# Mutations in an antibody Fv against a HEAT repeat protein

The starting design is an antibody Fv modelled against a mostly helical surface of a HEAT repeat domain-containing protein from Actinomycetes.

Target: MHLEESDPVDPATVLNWQDASTLRWTARPEEVDAAFGRGEPLVGVAVIALALNHADADTILPRVGRALEAKDPEIRRQGVIALAHVARLHRTVDRRCLDLLRDCPRGNEADDDLWSFVAHRRLPWWLWRHHLTERLTWLLRDRWRG

Starting design: VH: QVQLQESGPGLVKPSETLSLTCTVSGFSIFFGAWHWVRQAPGKGLEWLGVIGFFGRSEYNTPFTSRLTISVDTSKNQFSLKLSSVTAADTAVYYCARSKSRFLLHWGQGTLVTVSS VL: EIVLTQSPDFQSVTPKEKVTITCRASQSLGNSLHWYQQKPDQSPKLLIKHISTLMSGIPSRFSGSGSGTDFTLTINSLEAEDAATYYCQQGLELPLTFGQGTKLEIK

In silico complex, binder last:
Amino acid sequence: MHLEESDPVDPATVLNWQDASTLRWTARPEEVDAAFGRGEPLVGVAVIALALNHADADTILPRVGRALEAKDPEIRRQGVIALAHVARLHRTVDRRCLDLLRDCPRGNEADDDLWSFVAHRRLPWWLWRHHLTERLTWLLRDRWRG
Amino acid sequence: QVQLQESGPGLVKPSETLSLTCTVSGFSIFFGAWHWVRQAPGKGLEWLGVIGFFGRSEYNTPFTSRLTISVDTSKNQFSLKLSSVTAADTAVYYCARSKSRFLLHWGQGTLVTVSS
Amino acid sequence: EIVLTQSPDFQSVTPKEKVTITCRASQSLGNSLHWYQQKPDQSPKLLIKHISTLMSGIPSRFSGSGSGTDFTLTINSLEAEDAATYYCQQGLELPLTFGQGTKLEIK
Repeated sequence: MHLEESDPVDPATVLNWQDASTLRWTARPEEVDAAFGRGEPLVGVAVIALALNHADADTILPRVGRALEAKDPEIRRQGVIALAHVARLHRTVDRRCLDLLRDCPRGNEADDDLWSFVAHRRLPWWLWRHHLTERLTWLLRDRWRG
Repeated sequence: QVQLQESGPGLVKPSETLSLTCTVSGFSIFFGAWHWVRQAPGKGLEWLGVIGFFGRSEYNTPFTSRLTISVDTSKNQFSLKLSSVTAADTAVYYCARSKSRFLLHWGQGTLVTVSS
Repeated sequence: EIVLTQSPDFQSVTPKEKVTITCRASQSLGNSLHWYQQKPDQSPKLLIKHISTLMSGIPSRFSGSGSGTDFTLTINSLEAEDAATYYCQQGLELPLTFGQGTKLEIK
């Protein structure tokens, strides 16, 4: 039996996977997991929303890692943005996300937010090298200019 | 590459609403954090507020009752409305983009004078 | 809210001299302390992020240091073009706050 021609609209069903702005309410990891399984092109936007809405970094980080290893470069970039939010909001990161981030171009949002908000002793040497190399490169250039 | 440009009236009457728009090029406004900062003539920098992903905004405490920051993703613009202005609101208004809560890209600034 | 207090407010400096500007925070900032230069009639320009990281294109005579609540911007050999107002800014918490500024002039 149908109530009419359709069931009442559940608030969760107002998420339009063709419209990134509607994904702002994504807060349940199972919705993100299902979106990955369906191959949704906007799944990376949902990962960013999860990072903003969910309270537990241990729940968020596996989905950030999944975005960071995606074949689609836009989803990988969105994973970097999501990781930056975790660093800022939760002051933490995990080993898998760091390993995946190493393969991304340096100077991204996560590089900066990890440096800003996560204890440096928890950060890998390749990130230390990046931030120190920027400083060293400028010192060497000035020496040759001067 | 990323450029920000403020636009709006340079003169606003007391008690009216100051309204400014910042047009962003070279970067999608959807993925950034976008700030308004002002500077009264001869004074320092004063942070007004930010709007980030999904339209989430935060305002500096003195402005919470008068300030609205909004975004129009279809035009790649964000805007400021400051109601009930007085001469104390005369300032150069800057829009800016942040990374890691430092302000990397700035607009050129626009002077808004509140006067009869 | 986090208060940043700069010192000095104003300094008149001879070219080639070393200039030191300090910024003291009302609480520990970690690495979230940044420095800006503003020349007359111009927008602020980010000089240094994360205490000590010079932005691309900034001369190496500029350097930043400090930790906790005490931070320093140093210009090792002042040039005439460095006459400007300098601001520290914290990004640890909203609202973002700036120091009151330090105006440098050339003698």

Binder residues carry H: (heavy chain) or L: (light chain), and target residues have no prefix. Numbering is sequential along each chain rather than by an antibody scheme.

Phenylalanines from CDR-H1 and CDR-H2 cover a hydrophobic patch around V45, I48 and L52. CDR-H3 meets the acidic E109, D112 and D113, while the light chain reaches W115, S116 and H120. All structures and binding effects here come from computed models of the complex, not from measurement.

## H:S100L

What does H:S100L do to binding?

Result: It sharply weakens predicted binding. In the parent sequence, the best design so far, this CDR-H3 serine hydrogen-bonds to D113, S116 and the backbone of D112. With leucine, the Fv cannot be placed reliably, probably because the larger side chain has no hydroxyl to offer this close-fitting polar site. Serine stays.

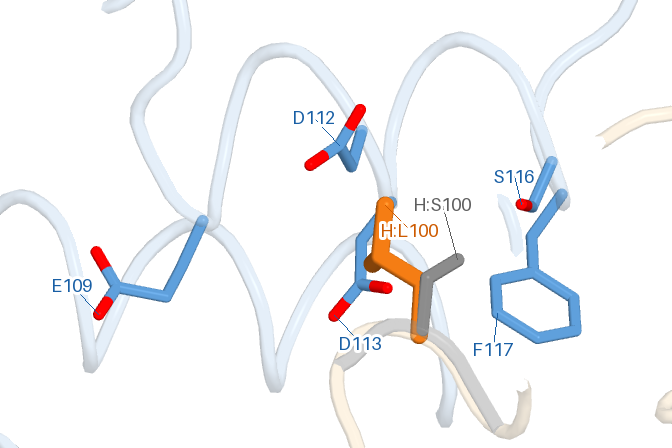
H:S100L laid onto the parent's pose near E109, D112, D113, S116 and F117, with the old side chain gray, the new one orange and target residues blue. Each close-up shows one of several predicted models, with close polar atoms joined by dashes; a bond that most other predictions lack is treated as absent in the text.

## H:K99R

In which direction does H:K99R push binding?

Result: Upward, in the model. The CDR-H3 lysine forms a salt bridge with D112 and a hydrogen bond to the G107 backbone. Arginine keeps both and also bonds to the backbone of N108. Its broad guanidinium group seems better able to serve the loop and the acid at once. H:K99R joins the parent sequence.

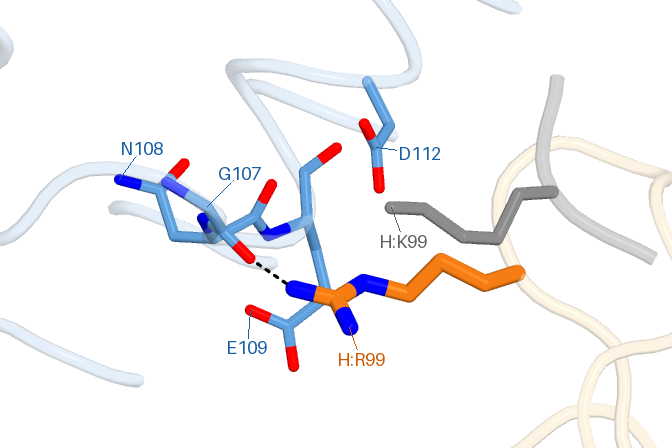
H:K99R beside G107, N108, E109 and D112.

## L:G91Y

Is L:G91Y likely to strengthen binding?

Result: No, it probably weakens it greatly. The CDR-L3 glycine only grazes F117, and the tyrosine variant yields no trustworthy binding arrangement. A large ring may crowd its surroundings, or the loop may need glycine's backbone freedom. The mutation is dropped.

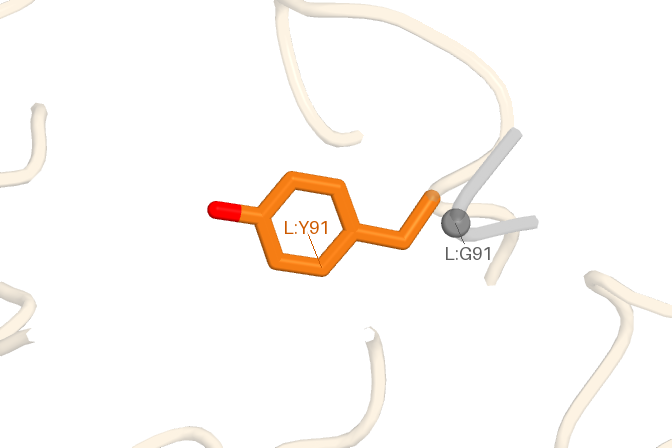
L:G91Y, with no target residue close enough to be drawn.

## H:F54Y

What is the expected affinity change for the H:F54Y variant?

Result: A large decrease. This CDR-H2 phenylalanine nestles among R24, V45, A49 and L52. Tyrosine adds only a hydroxyl, yet the modelled complex becomes uncertain. A likely reason is the cost of burying a polar group in a mostly nonpolar pocket. Phenylalanine is retained.

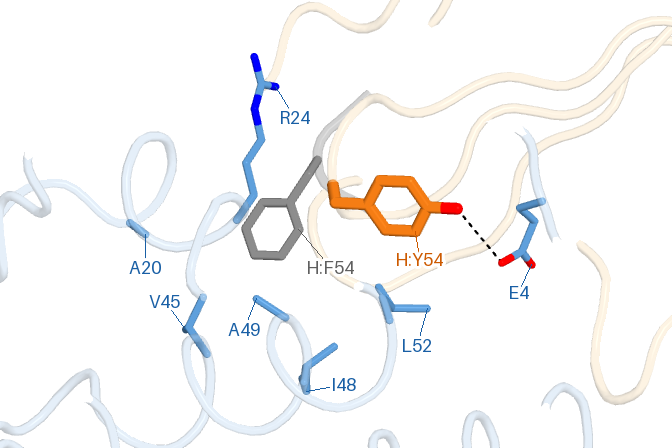
H:F54Y among A20, R24, V45, I48, A49 and L52.

## H:R101W

What does H:R101W do to binding?

Result: It is predicted to strengthen binding. The CDR-H3 arginine lies against R88 and F117, bringing two positive charges together. Tryptophan touches the same pair, presumably relieving the repulsion while offering a flat ring that suits both neighbours. Elsewhere, L:S60 gains contact with D142. H:R101W is carried forward.

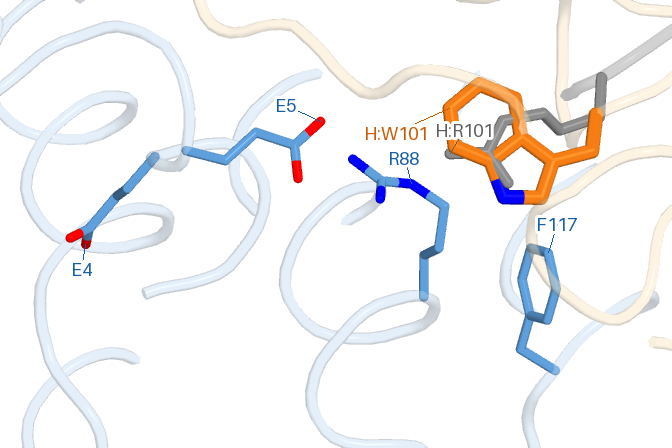
H:R101W with E4, E5, R88 and F117.

## H:F54D

In which direction does H:F54D push binding?

Result: Steeply downward, by prediction. In the current parent sequence, the ring contacts L23, R24, V45, A49 and L52. With aspartate, no dependable docking emerges. As with tyrosine, polarity appears unwelcome here, and this mutation also gives up the ring's hydrophobic surface. H:F54 stays.

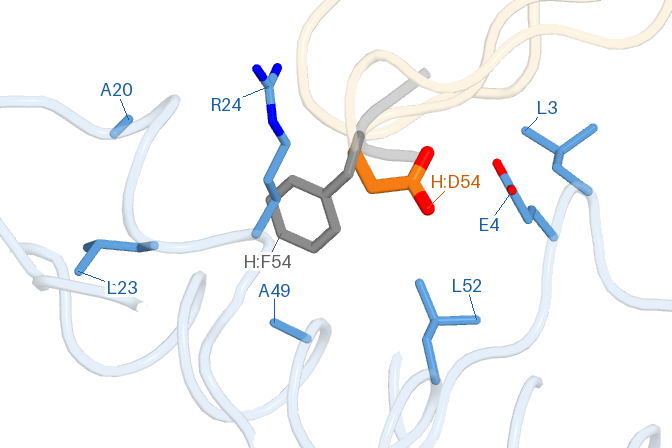
H:F54D near A20, L23, R24, A49 and L52.

## H:F102M

Is H:F102M likely to strengthen binding?

Result: No, it is probably neutral. The CDR-H3 phenylalanine rests against D112, which methionine hardly reaches. Contact between a nonpolar ring and an acid may contribute little to begin with. The parent sequence is unchanged.

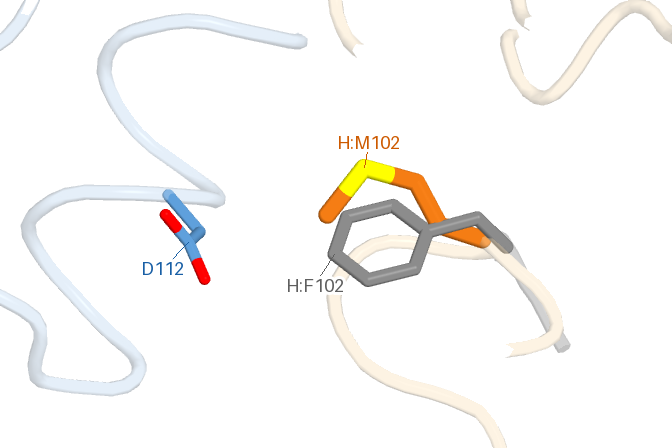
H:F102M next to D112.

## L:S32Y

What is the expected affinity change for the L:S32Y variant?

Result: A large decrease. The CDR-L1 serine hydrogen-bonds to the backbone of S116, whereas the variant has no convincing fit to the target. So near the target's main chain, there is probably too little room for an aromatic ring. The mutation is not kept.

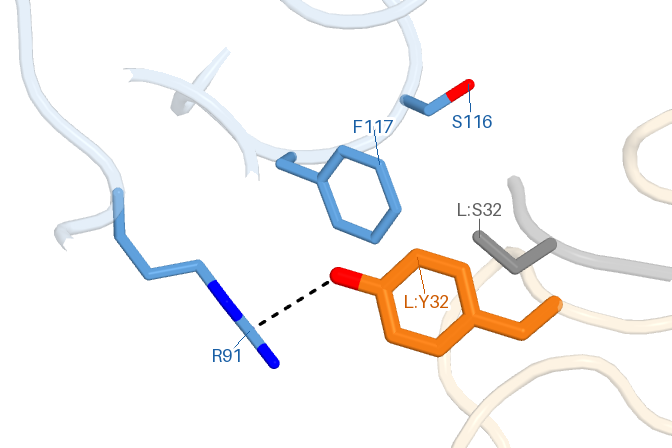
L:S32Y with R91, S116 and F117.

## H:F53D

What does H:F53D do to binding?

Result: It strengthens modelled binding. This CDR-H2 phenylalanine touches I48, I81 and H85, and aspartate trades those contacts for a hydrogen bond to H85. Meanwhile H:F31 picks up I48 and H:R56 bonds to the R24 backbone, although H:R99 loses its packing against N108.

The site plausibly lies at the rim of the hydrophobic patch, where a carboxylate can find a polar partner while another ring covers I48. That would explain why the same substitution fares so differently at H:F54. H:F53D enters the parent sequence.

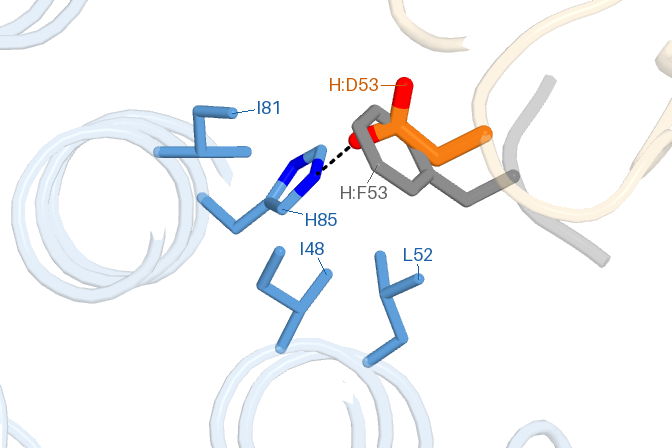
H:F53D beside I48, L52, I81 and H85.

## L:N31L

In which direction does L:N31L push binding?

Result: Nowhere much; predicted binding stays put. The CDR-L1 asparagine hydrogen-bonds to H120 and the W115 backbone. Leucine makes nonpolar contact with both residues instead, apparently an even exchange. It is not adopted.

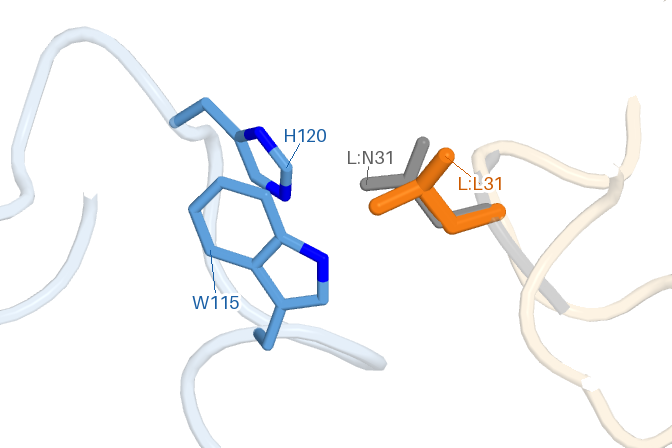
L:N31L with W115 and H120.

## L:G91H

Is L:G91H likely to strengthen binding?

Result: No, it probably weakens it. Histidine makes fuller contact with F117 than glycine does. Farther away, L:S60 gains contact with L139 and L:L54 loses W138, hinting that the light chain shifts. The predicted loss is milder than with tyrosine, but both suggest that a ring is hard to accommodate here. Glycine remains.

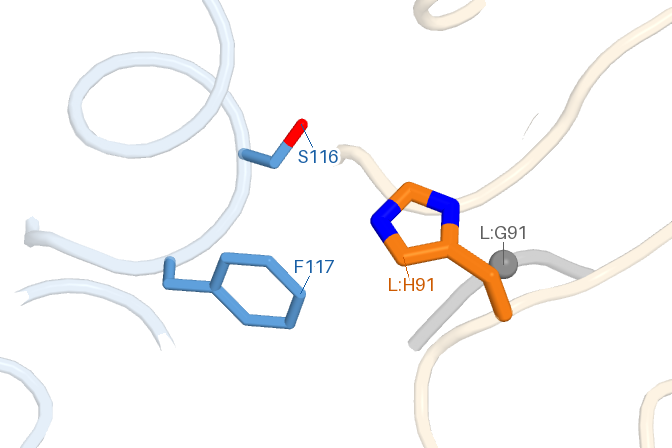
L:G91H near S116 and F117.

## L:N31V

What is the expected affinity change for the L:N31V variant?

Result: An increase. Valine gives up asparagine's hydrogen bonds and sits against W115 and H120. Leucine has the same partners without the benefit, so the contacts alone do not explain the difference. Valine's shorter, beta-branched shape may simply fit better. L:N31V is carried forward.

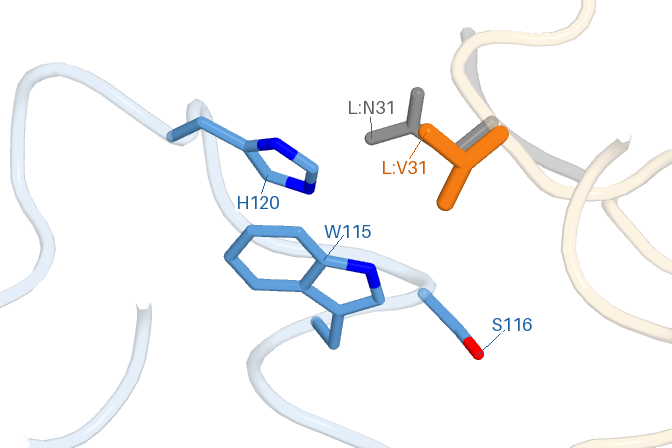
L:N31V beside W115, S116 and H120.

## L:S32T

What does L:S32T do to binding?

Result: It strengthens computed binding. Serine's hydrogen bond to the S116 backbone gives way to close packing against that residue. Threonine's extra methyl group may fill a gap too small for tyrosine. L:S32T joins the parent sequence.

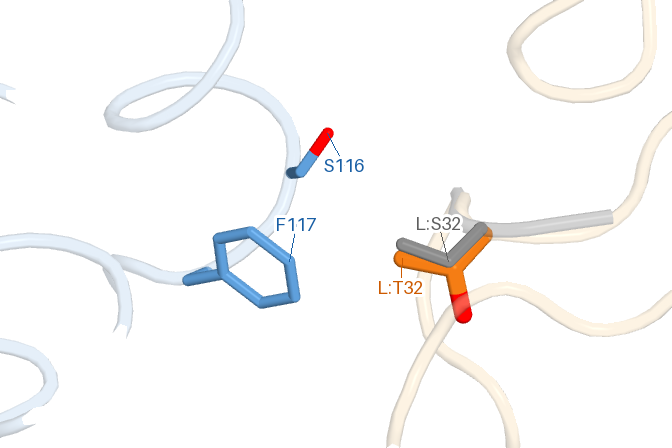
L:S32T with S116 and F117.

## L:K49F

In which direction does L:K49F push binding?

Result: Neither way to speak of, in the prediction. This framework lysine forms salt bridges with D112 and E134. Phenylalanine merely brushes E134, and L:T53 loses contact with R135. The contacts do not explain why so little changes, though salt bridges often barely repay the cost of shedding water. Lysine is retained.

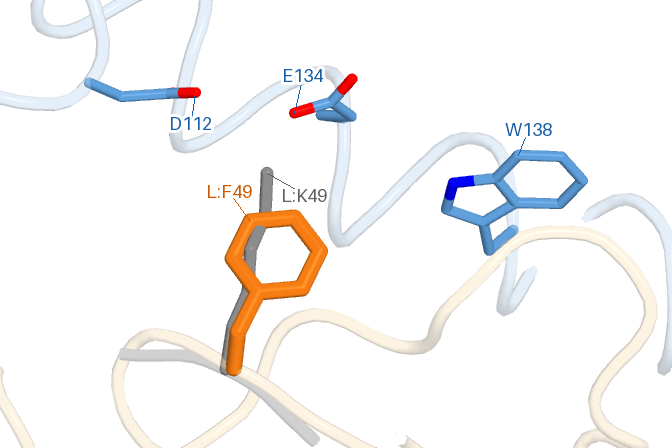
L:K49F near D112, E134 and W138.

## Which design ranks highest?

The best design combines H:F53D, H:K99R, H:R101W, L:N31V and L:S32T. Its predicted binding is far better than the starting design's, and its interface is modelled with confidence.

Final design: VH: QVQLQESGPGLVKPSETLSLTCTVSGFSIFFGAWHWVRQAPGKGLEWLGVIGDFGRSEYNTPFTSRLTISVDTSKNQFSLKLSSVTAADTAVYYCARSRSWFLLHWGQGTLVTVSS VL: EIVLTQSPDFQSVTPKEKVTITCRASQSLGVTLHWYQQKPDQSPKLLIKHISTLMSGIPSRFSGSGSGTDFTLTINSLEAEDAATYYCQQGLELPLTFGQGTKLEIK

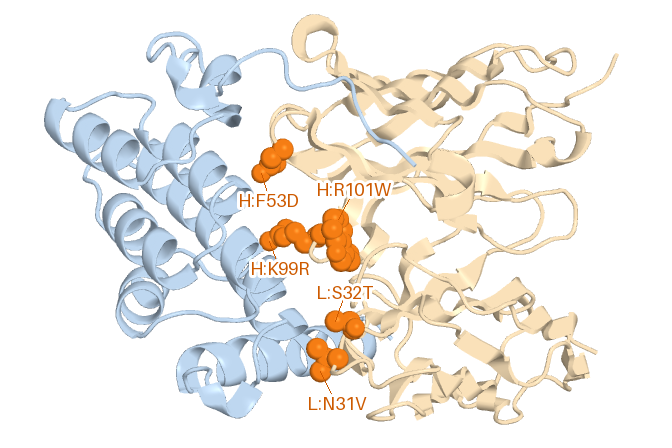
The whole final complex, with the target pale blue, the binder pale orange and side chains that differ from the start as orange spheres.

## What does this target want from a binder?

On the hydrophobic patch, the predictions favor phenylalanine at H:54, with H:F31 covering neighbouring surface and aspartate at H:53 bonding to H85. Along the acidic stretch, they favor hydrogen-bond donors: arginine at H:99 for D112 and the adjoining loop, and a small serine at H:100. Opposite R88 and F117, an uncharged tryptophan at H:101 is preferred to a positive charge.

In the light chain, the models favor compact side chains: valine at L:31 against W115 and H120, threonine at L:32 against S116, and glycine at L:91. H:102 and L:49 look more tolerant, though each is tested with only one substitution.

The changes to avoid, by these predictions, are added polarity at H:54, a bulky nonpolar residue at H:100, and aromatic rings at L:32 or L:91.